# Fitting a minibinder to the helical surface of a MarR regulator

The surface in question is mostly helical. One stretch of the target presents a proline and a phenylalanine between two acidic residues, and a helix from much later in the chain adds small and nonpolar side chains mixed with charged ones. It belongs to a MarR family transcriptional regulator from Gammaproteobacteria, and an 83-residue minibinder covers it. Every structure and outcome here comes from a model, and none has been checked by experiment.

Target sequence: MTTPQTPTLDNQLCFALYSASNAVIRLYRPLLEPFDLTYPQFLVMLALWQADNVPLKALSQRTRLDPGTITPIVKRLEAKGLLTRQSDADDERVKRVALTDAGRAIQAPLFEAHRCLYESMNPDKAALESLRQQCLGLLDQINRRLEP

Starting binder: QSYEFYINFVELSAKIYDYIVANIDNVSDNQVKALEKILKKLEKLLKAFEKEGPSSKPAKAFLKRLKKAKKAYKKLIKKLKKQ

Modelled complex:
Amino acid sequence: MTTPQTPTLDNQLCFALYSASNAVIRLYRPLLEPFDLTYPQFLVMLALWQADNVPLKALSQRTRLDPGTITPIVKRLEAKGLLTRQSDADDERVKRVALTDAGRAIQAPLFEAHRCLYESMNPDKAALESLRQQCLGLLDQINRRLEP
Amino acid sequence: QSYEFYINFVELSAKIYDYIVANIDNVSDNQVKALEKILKKLEKLLKAFEKEGPSSKPAKAFLKRLKKAKKAYKKLIKKLKKQ
């Protein structure tokens, strides 16, 4: 690892990650808008399609969105009729999040459309998987340093 | 720019079309706007593809698919705006 030169916009890892993330979100917009989803809403829906009817805290942890961020997203999805928020039948202090029929119905057609988008990029699948693992590794390293 | 890009976009647009039709009674204004953006993209692709002057049998068949997709989207958007 070489000592960094004078910081420039082009040599900053933070700018590279920020720019790549924004580009991915822009790439997904034409896929998501016909389903009336924003990118953060899509992440929440992805988590629910994998594991439905979960406590809000579990959903927050799964999506890596803190409570202040995820609550407005979930409220908006509920207003769209894609999920419900209910107090747990056994413990009213626990808020659970569950898909409606409308929320469940989006998954299959969106995944078919996502496949079309993905294939249109002619991706190097191994390189993308390696990049994903590196990003998760970096995330873990940073999170450990931020913990009290 | 590649022929694969055109094919994949038409396929993407078809999947979205099928979803909207299956949910025709529950389409938001934002979704209609998204369909209008897709229609504009289909129109641009059709114009670009016609300018290339497709001559092969597969290319001519694809041109017909593009024209059909454009027409279908136009009709769908018109129907949704009447609701």

The binder's first helix lies along the target from I106 to S120 and reaches target P34 and F35. Its second helix meets target E33, P34 and D36. Each mutant is built from the best design so far, the incumbent, and compared with it.

## 1. E11→L + Q31→G + K37→E

Binder E11 rests on target C116, binder Q31 hydrogen-bonds to the backbone of target P34, and binder K37 forms a salt bridge with target E33. What does replacing all three mean for binding?

Prediction: Greatly reduced binding. The model cannot place this mutant reliably. Glycine lacks the hydrogen-bonding side chain and glutamate would face another acid, but the effects cannot be separated.

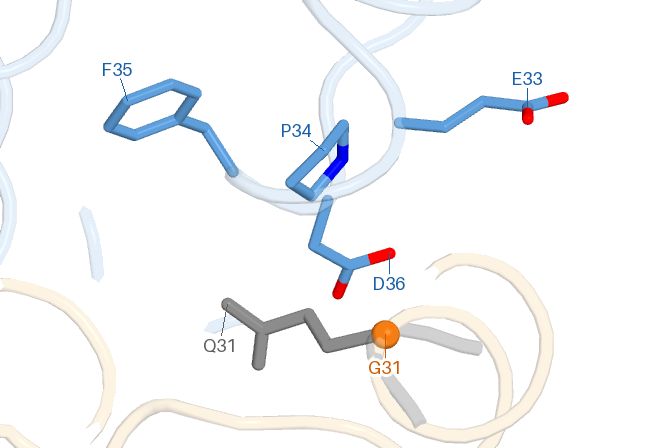
Q31→G overlaid on the incumbent's pose, with the old side chain gray, the replacement orange, and target E33, P34, F35 and D36 blue. Throughout, dashed lines are the polar contacts of just the one model drawn; some don't hold up in repeat predictions, and the text doesn't count them.

## 2. S28→L

Binder S28 sits in a loop and just grazes target D36. Does leucine here cost any binding?

Prediction: Yes, a great deal. No dependable complex emerges. A larger, greasy side chain may suit this spot beside an acid poorly, or it may disturb the loop.

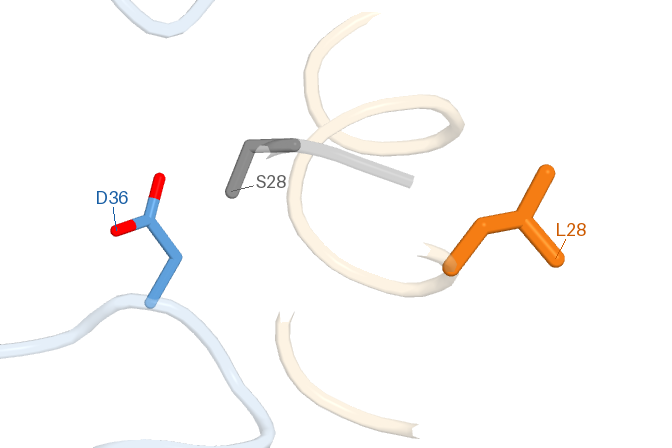
S28→L near target D36, overlaid on the incumbent's pose.

## 3. N8→S + N30→Y + I38→A

Binder N8, in helix 1, lies against target S120, while N30 and I38 in helix 2 brush target D36 and P34 respectively. Keep, cut or indifferent?

Prediction: Cut; binding worsens sharply. The binder's placement becomes uncertain. Shrinking two side chains may remove support and tyrosine may crowd the interface edge, though neither idea is tested alone.

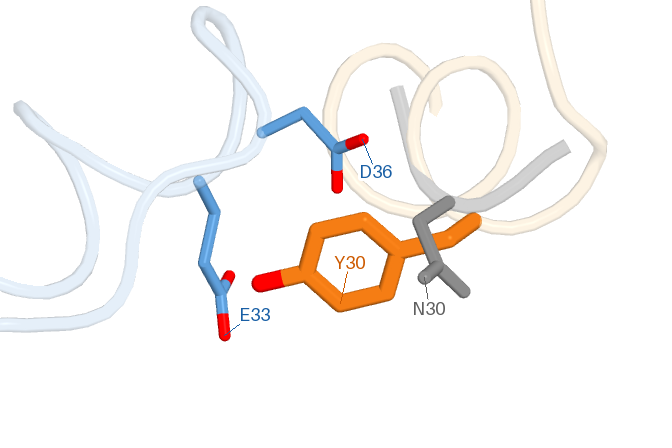
N30→Y beside target E33 and D36, shown in the incumbent's pose.

## 4. L12→I + I20→V + Q31→A

Binder L12 sits against target A113 and C116, binder I20 skims target P34, and binder Q31 bonds to that proline's backbone. What happens to binding with these replacements?

Prediction: It gets much weaker. The model finds no convincing fit. Two replacements are chemically mild, which makes the lost glutamine a natural suspect, but any of the three could contribute.

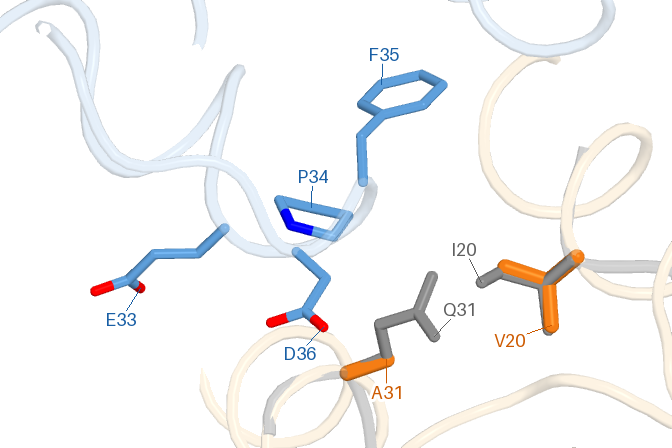
Q31→A and I20→V near target E33 through D36, superimposed on the incumbent's pose.

## 5. A34→I

Binder A34, in helix 2, nestles against target E33 and P34. How does isoleucine affect affinity?

Prediction: Affinity decreases steeply. No clear bound arrangement remains. Alanine probably lets the helix approach closely, leaving too little room for a branched side chain.

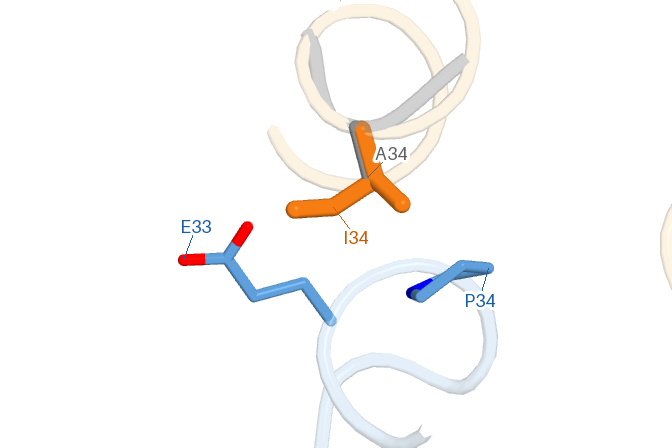
A34→I with target E33 and P34, overlaid on the incumbent's pose.

## 6. E11→L + I20→G + N30→V

Binder E11 contacts target C116, while binder I20 and N30 lightly touch target P34 and D36 respectively. What is the consequence for binding?

Prediction: Much reduced binding. The complex is no longer well defined. Glycine and valine are both poor helix formers, so the binder's own structure may suffer, although no single cause is isolated.

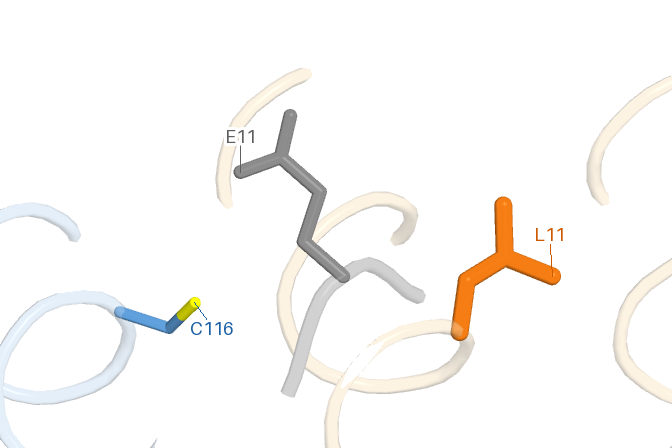
E11→L next to target C116, shown in the incumbent's pose.

## 7. Q31→K

Besides making its hydrogen bond, binder Q31 leans on target P34 and D36. Is there a binding cost to lysine?

Prediction: Yes, a large one. Lysine might seem a good partner for target D36, yet the model settles on no placement. Glutamine's shape and amide probably matter more here than an opposite charge.

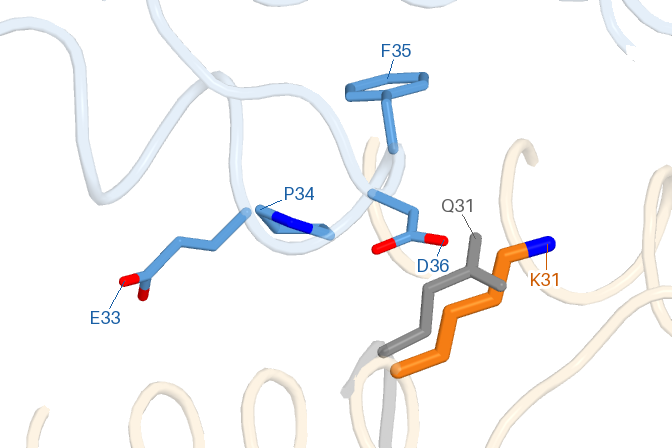
Q31→K near target E33 through D36, superimposed on the incumbent's pose.

## 8. F9→Y

Binder F9 lies in helix 1 and has no lasting contact with the target. What is the call on tyrosine: keep, cut or indifferent?

Prediction: Keep; binding improves. This mutant becomes the incumbent. Y9 also makes no consistent contact, but binder F5 now meets target S120 and binder N8 reaches target E119. The added hydroxyl seems to act indirectly, perhaps by adjusting how helix 1 sits.

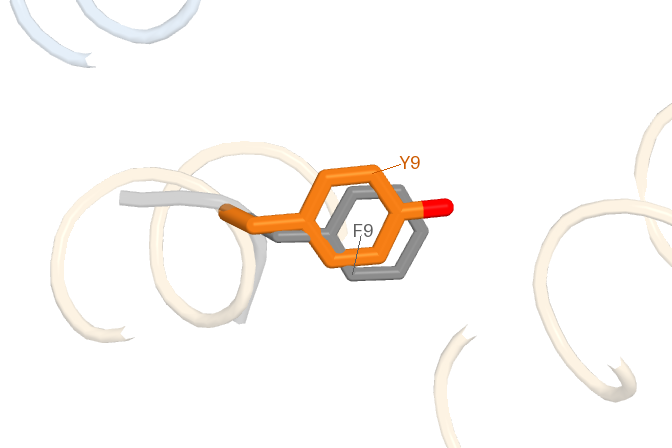
F9→Y, with no target residue near enough to draw.

## 9. I20→F

Binder I20, in helix 1, makes only glancing contact with target P34. What happens to binding with phenylalanine?

Prediction: It gets far weaker. The binder has no reliable position on the target. So faint a contact explains little, though the ring may be too bulky for the surrounding packing.

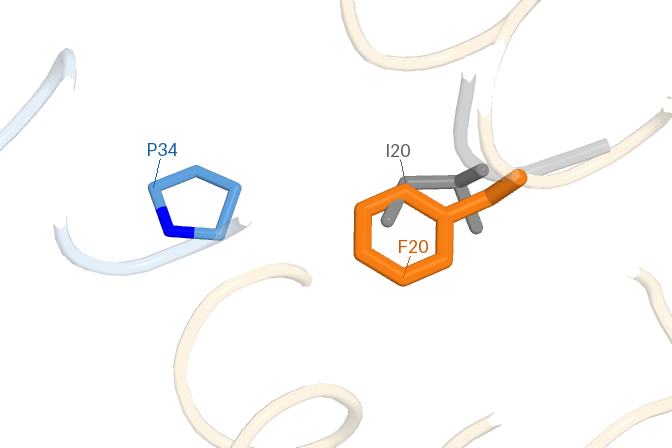
I20→F beside target P34.

## 10. I16→V

Binder I16 presses against target P34 from helix 1. What effect does the shorter valine have on affinity?

Prediction: No discernible effect. V16 still touches target P34, and binder L12 picks up target L117. The missing methyl group appears dispensable, but without a clear gain the incumbent keeps I16.

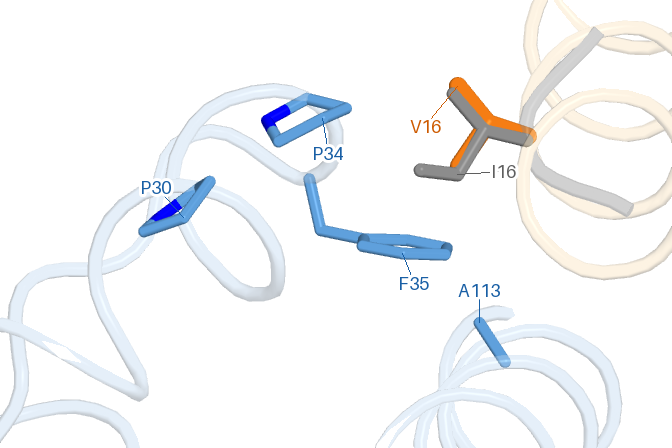
I16→V among target P30, P34, F35 and A113.

## 11. S28→R

The binder's loop residue S28 lies just within reach of target D36. What does arginine mean for binding?

Prediction: Greatly reduced binding. No credible complex forms, despite the chance of a salt bridge. With leucine and arginine both faring badly, the loop probably depends on serine's small size or its hydroxyl.

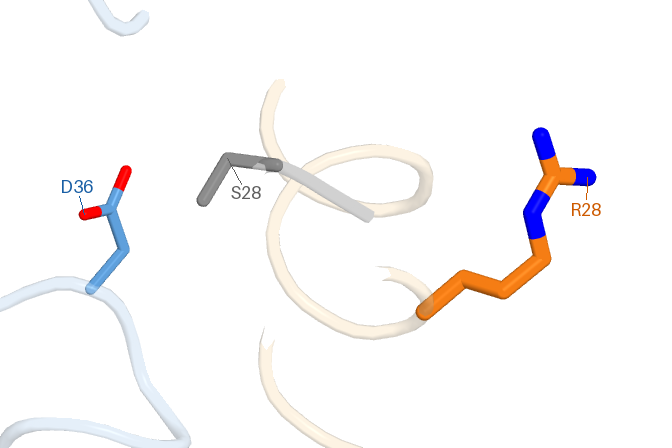
S28→R near target D36, overlaid on the incumbent's pose.

## 12. I24→P + E50→K + L63→K

Binder I24 is in a loop, E50 in helix 2 and L63 in helix 3, and none consistently touches the target. Do these replacements cost any binding?

Prediction: Yes, the loss is severe. The model cannot position the binder with confidence, and interface contacts do not explain why. A proline-stiffened loop or the altered charges could be upsetting the fold.

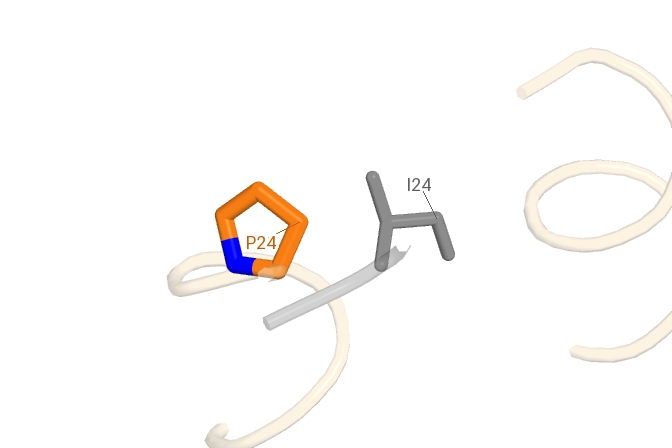
I24→P, with no target residue close enough to show.

## 13. K37→D

Binder K37 pairs with target E33 from helix 2. Is aspartate one to keep, one to cut, or neither?

Prediction: Cut; binding worsens. The binder still docks, but its D37 now sits near the negative charge of target E33. Trading attraction for repulsion is the likely cause.

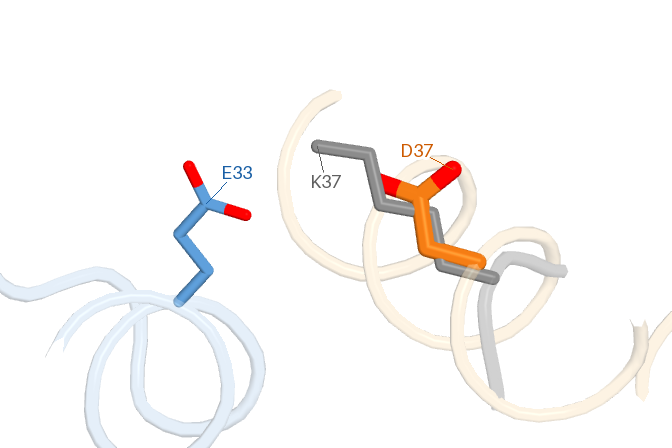
K37→D opposite target E33.

## 14. N8→I + I16→W + Y19→M

Binder N8 touches target E119 and S120, binder I16 meets target P34, and binder Y19 lies across target F35, I106 and P109. What happens to binding when all three change?

Prediction: It weakens drastically. No well-defined complex results. Tryptophan may overfill its space and methionine may cover the nonpolar patch less well than a ring, but the blame cannot be assigned.

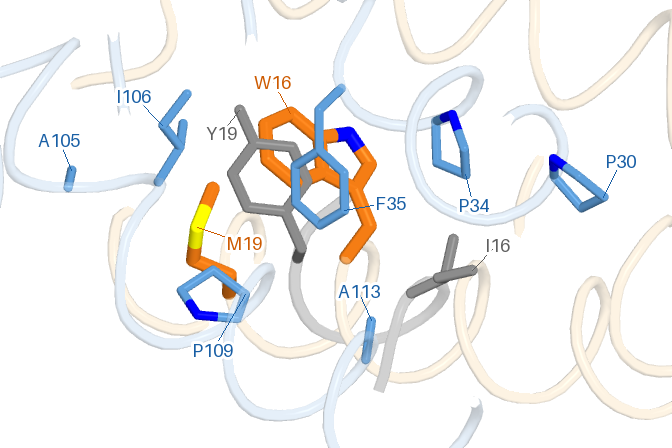
I16→W and Y19→M with target residues including P34, F35, I106 and P109.

## 15. F5→W + E11→V + K37→E

Binder F5 rests on target S120. Binder E11 touches target C116 and, in this incumbent, forms a salt bridge with target R115, as binder K37 does with target E33. How does affinity respond?

Prediction: Affinity falls sharply. The bound position is uncertain. Both salt bridges lose their binder partner, and mutant 13 suggests that an acid at position 37 accounts for part of the damage.

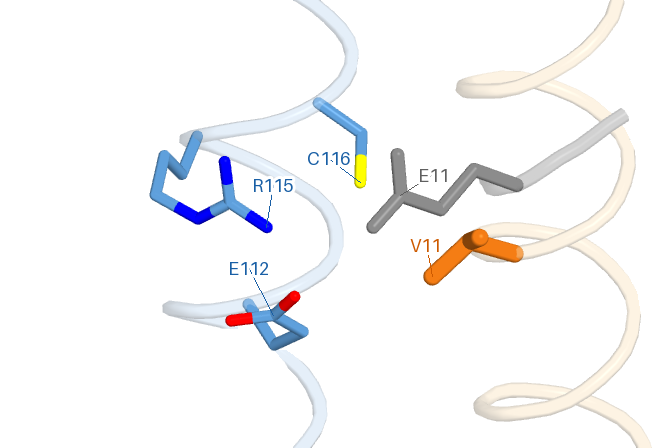
E11→V near target E112, R115 and C116.

## 16. Q31→L

Binder Q31 contacts target D36 and hydrogen-bonds to the backbone of target P34. What is the binding consequence of leucine?

Prediction: Strongly reduced binding. The model offers no trustworthy fit. Leucine has roughly similar bulk but no hydrogen-bonding group, which, alongside the lysine result, points to the amide as the important feature.

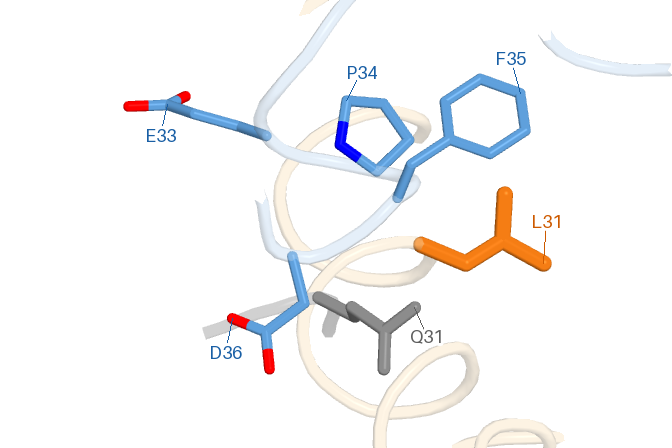
Q31→L by target E33 through D36, shown in the incumbent's pose.

## 17. F5→Y + Y19→F + Q31→D

Binder F5 meets target S120, binder Y19 covers target F35, I106 and P109, and binder Q31 engages target P34 and D36. Does this combination cost any binding?

Prediction: Yes, a lot. No settled arrangement appears. Aspartate cannot donate glutamine's hydrogen bond and may repel target D36. That could be enough, so the two aromatic replacements cannot be judged.

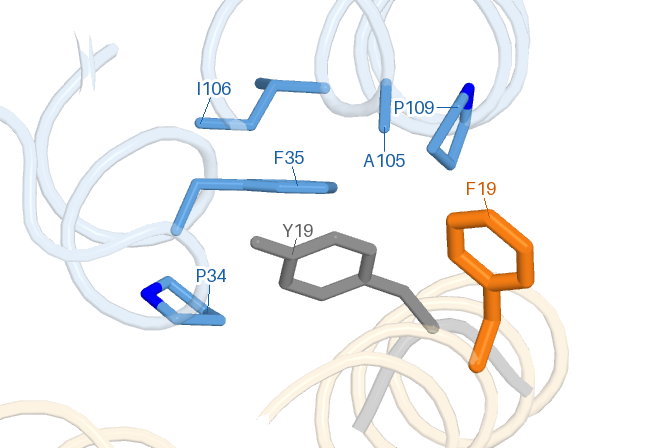
Y19→F near target F35, I106 and P109, superimposed on the incumbent's pose.

## 18. K15→T

Binder K15, in helix 1, lies against target E112 and A113, close to the positive charge of target R115. Keep, cut or indifferent on threonine?

Prediction: Keep; binding improves. T15 joins Y9 in the incumbent. It contacts target P109 and E112, and binder I16 now reaches target F35, although binder E11 ends up near the like-charged target E112. A short, neutral side chain plausibly eases repulsion from R115 and lets the helix settle closer.

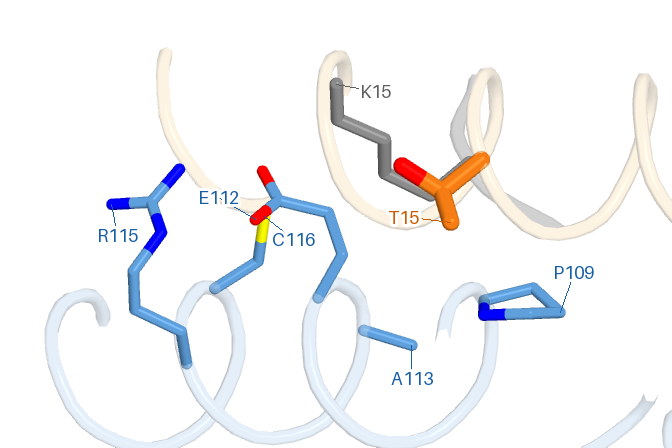
K15→T among target P109, E112, A113, R115 and C116.

## 19. E11→K + D29→P + A59→E

Binder E11 pairs with target R115 but also sits near the acidic target E112. Binder D29 in helix 2 and A59 in helix 3 make no regular target contact. What is the effect on affinity?

Prediction: Affinity increases. All three replacements enter the incumbent. K11 only brushes target C116, and binder P29 and E59 gain no steady contacts. Relief of the repulsion from E112 may outweigh the lost salt bridge, or proline may steady the start of helix 2, but no one replacement can take the credit.

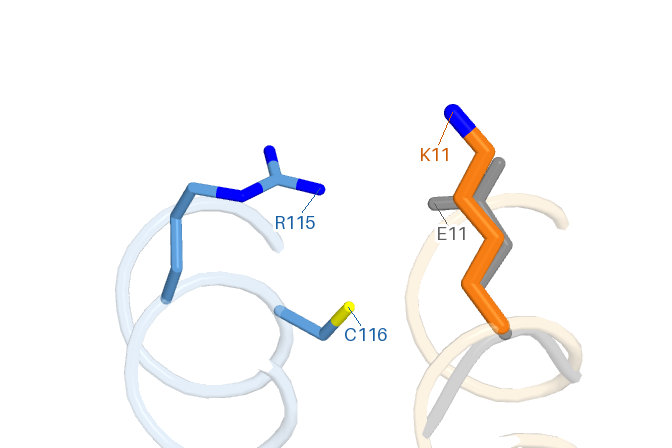
E11→K beside target R115 and C116.

## What this target wants from a binder

The best design is mutant 19, which carries F9→Y + E11→K + K15→T + D29→P + A59→E. It is predicted to bind far better than the starting design, with a confidently modelled interface.

Final binder: QSYEFYINYVKLSATIYDYIVANIDNVSPNQVKALEKILKKLEKLLKAFEKEGPSSKPEKAFLKRLKKAKKAYKKLIKKLKKQ

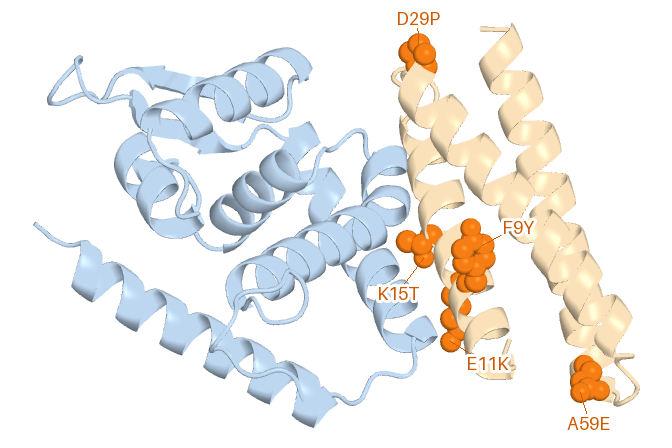
The whole final complex, with the target pale blue, the binder pale orange and side chains that differ from the start as orange spheres.

On binder helix 2, the predictions favor glutamine at 31 to hydrogen-bond with the backbone of target P34, a small alanine at 34 to fit against target E33 and P34, and a positive lysine at 37 to pair with E33.

On binder helix 1, they favor a short, neutral threonine at 15 and accept either isoleucine or valine at 16. The rest of the modelled interface comes from binder Y19 over target F35, I106 and P109, binder L12 against target A113 and C116, and binder F5 and N8 near target S120. Those four positions change only in combinations, so their individual needs remain open. Tyrosine at binder position 9 is favored without steadily touching the target, and K11, P29 and E59 are favored as a group.

The predictions argue against replacing binder Q31, putting an acid at 37, or adding bulk at 20, 28 or 34. Positions 20 and 28 deserve particular care: they hardly touch the target, yet a single larger side chain at either can undo the modelled complex.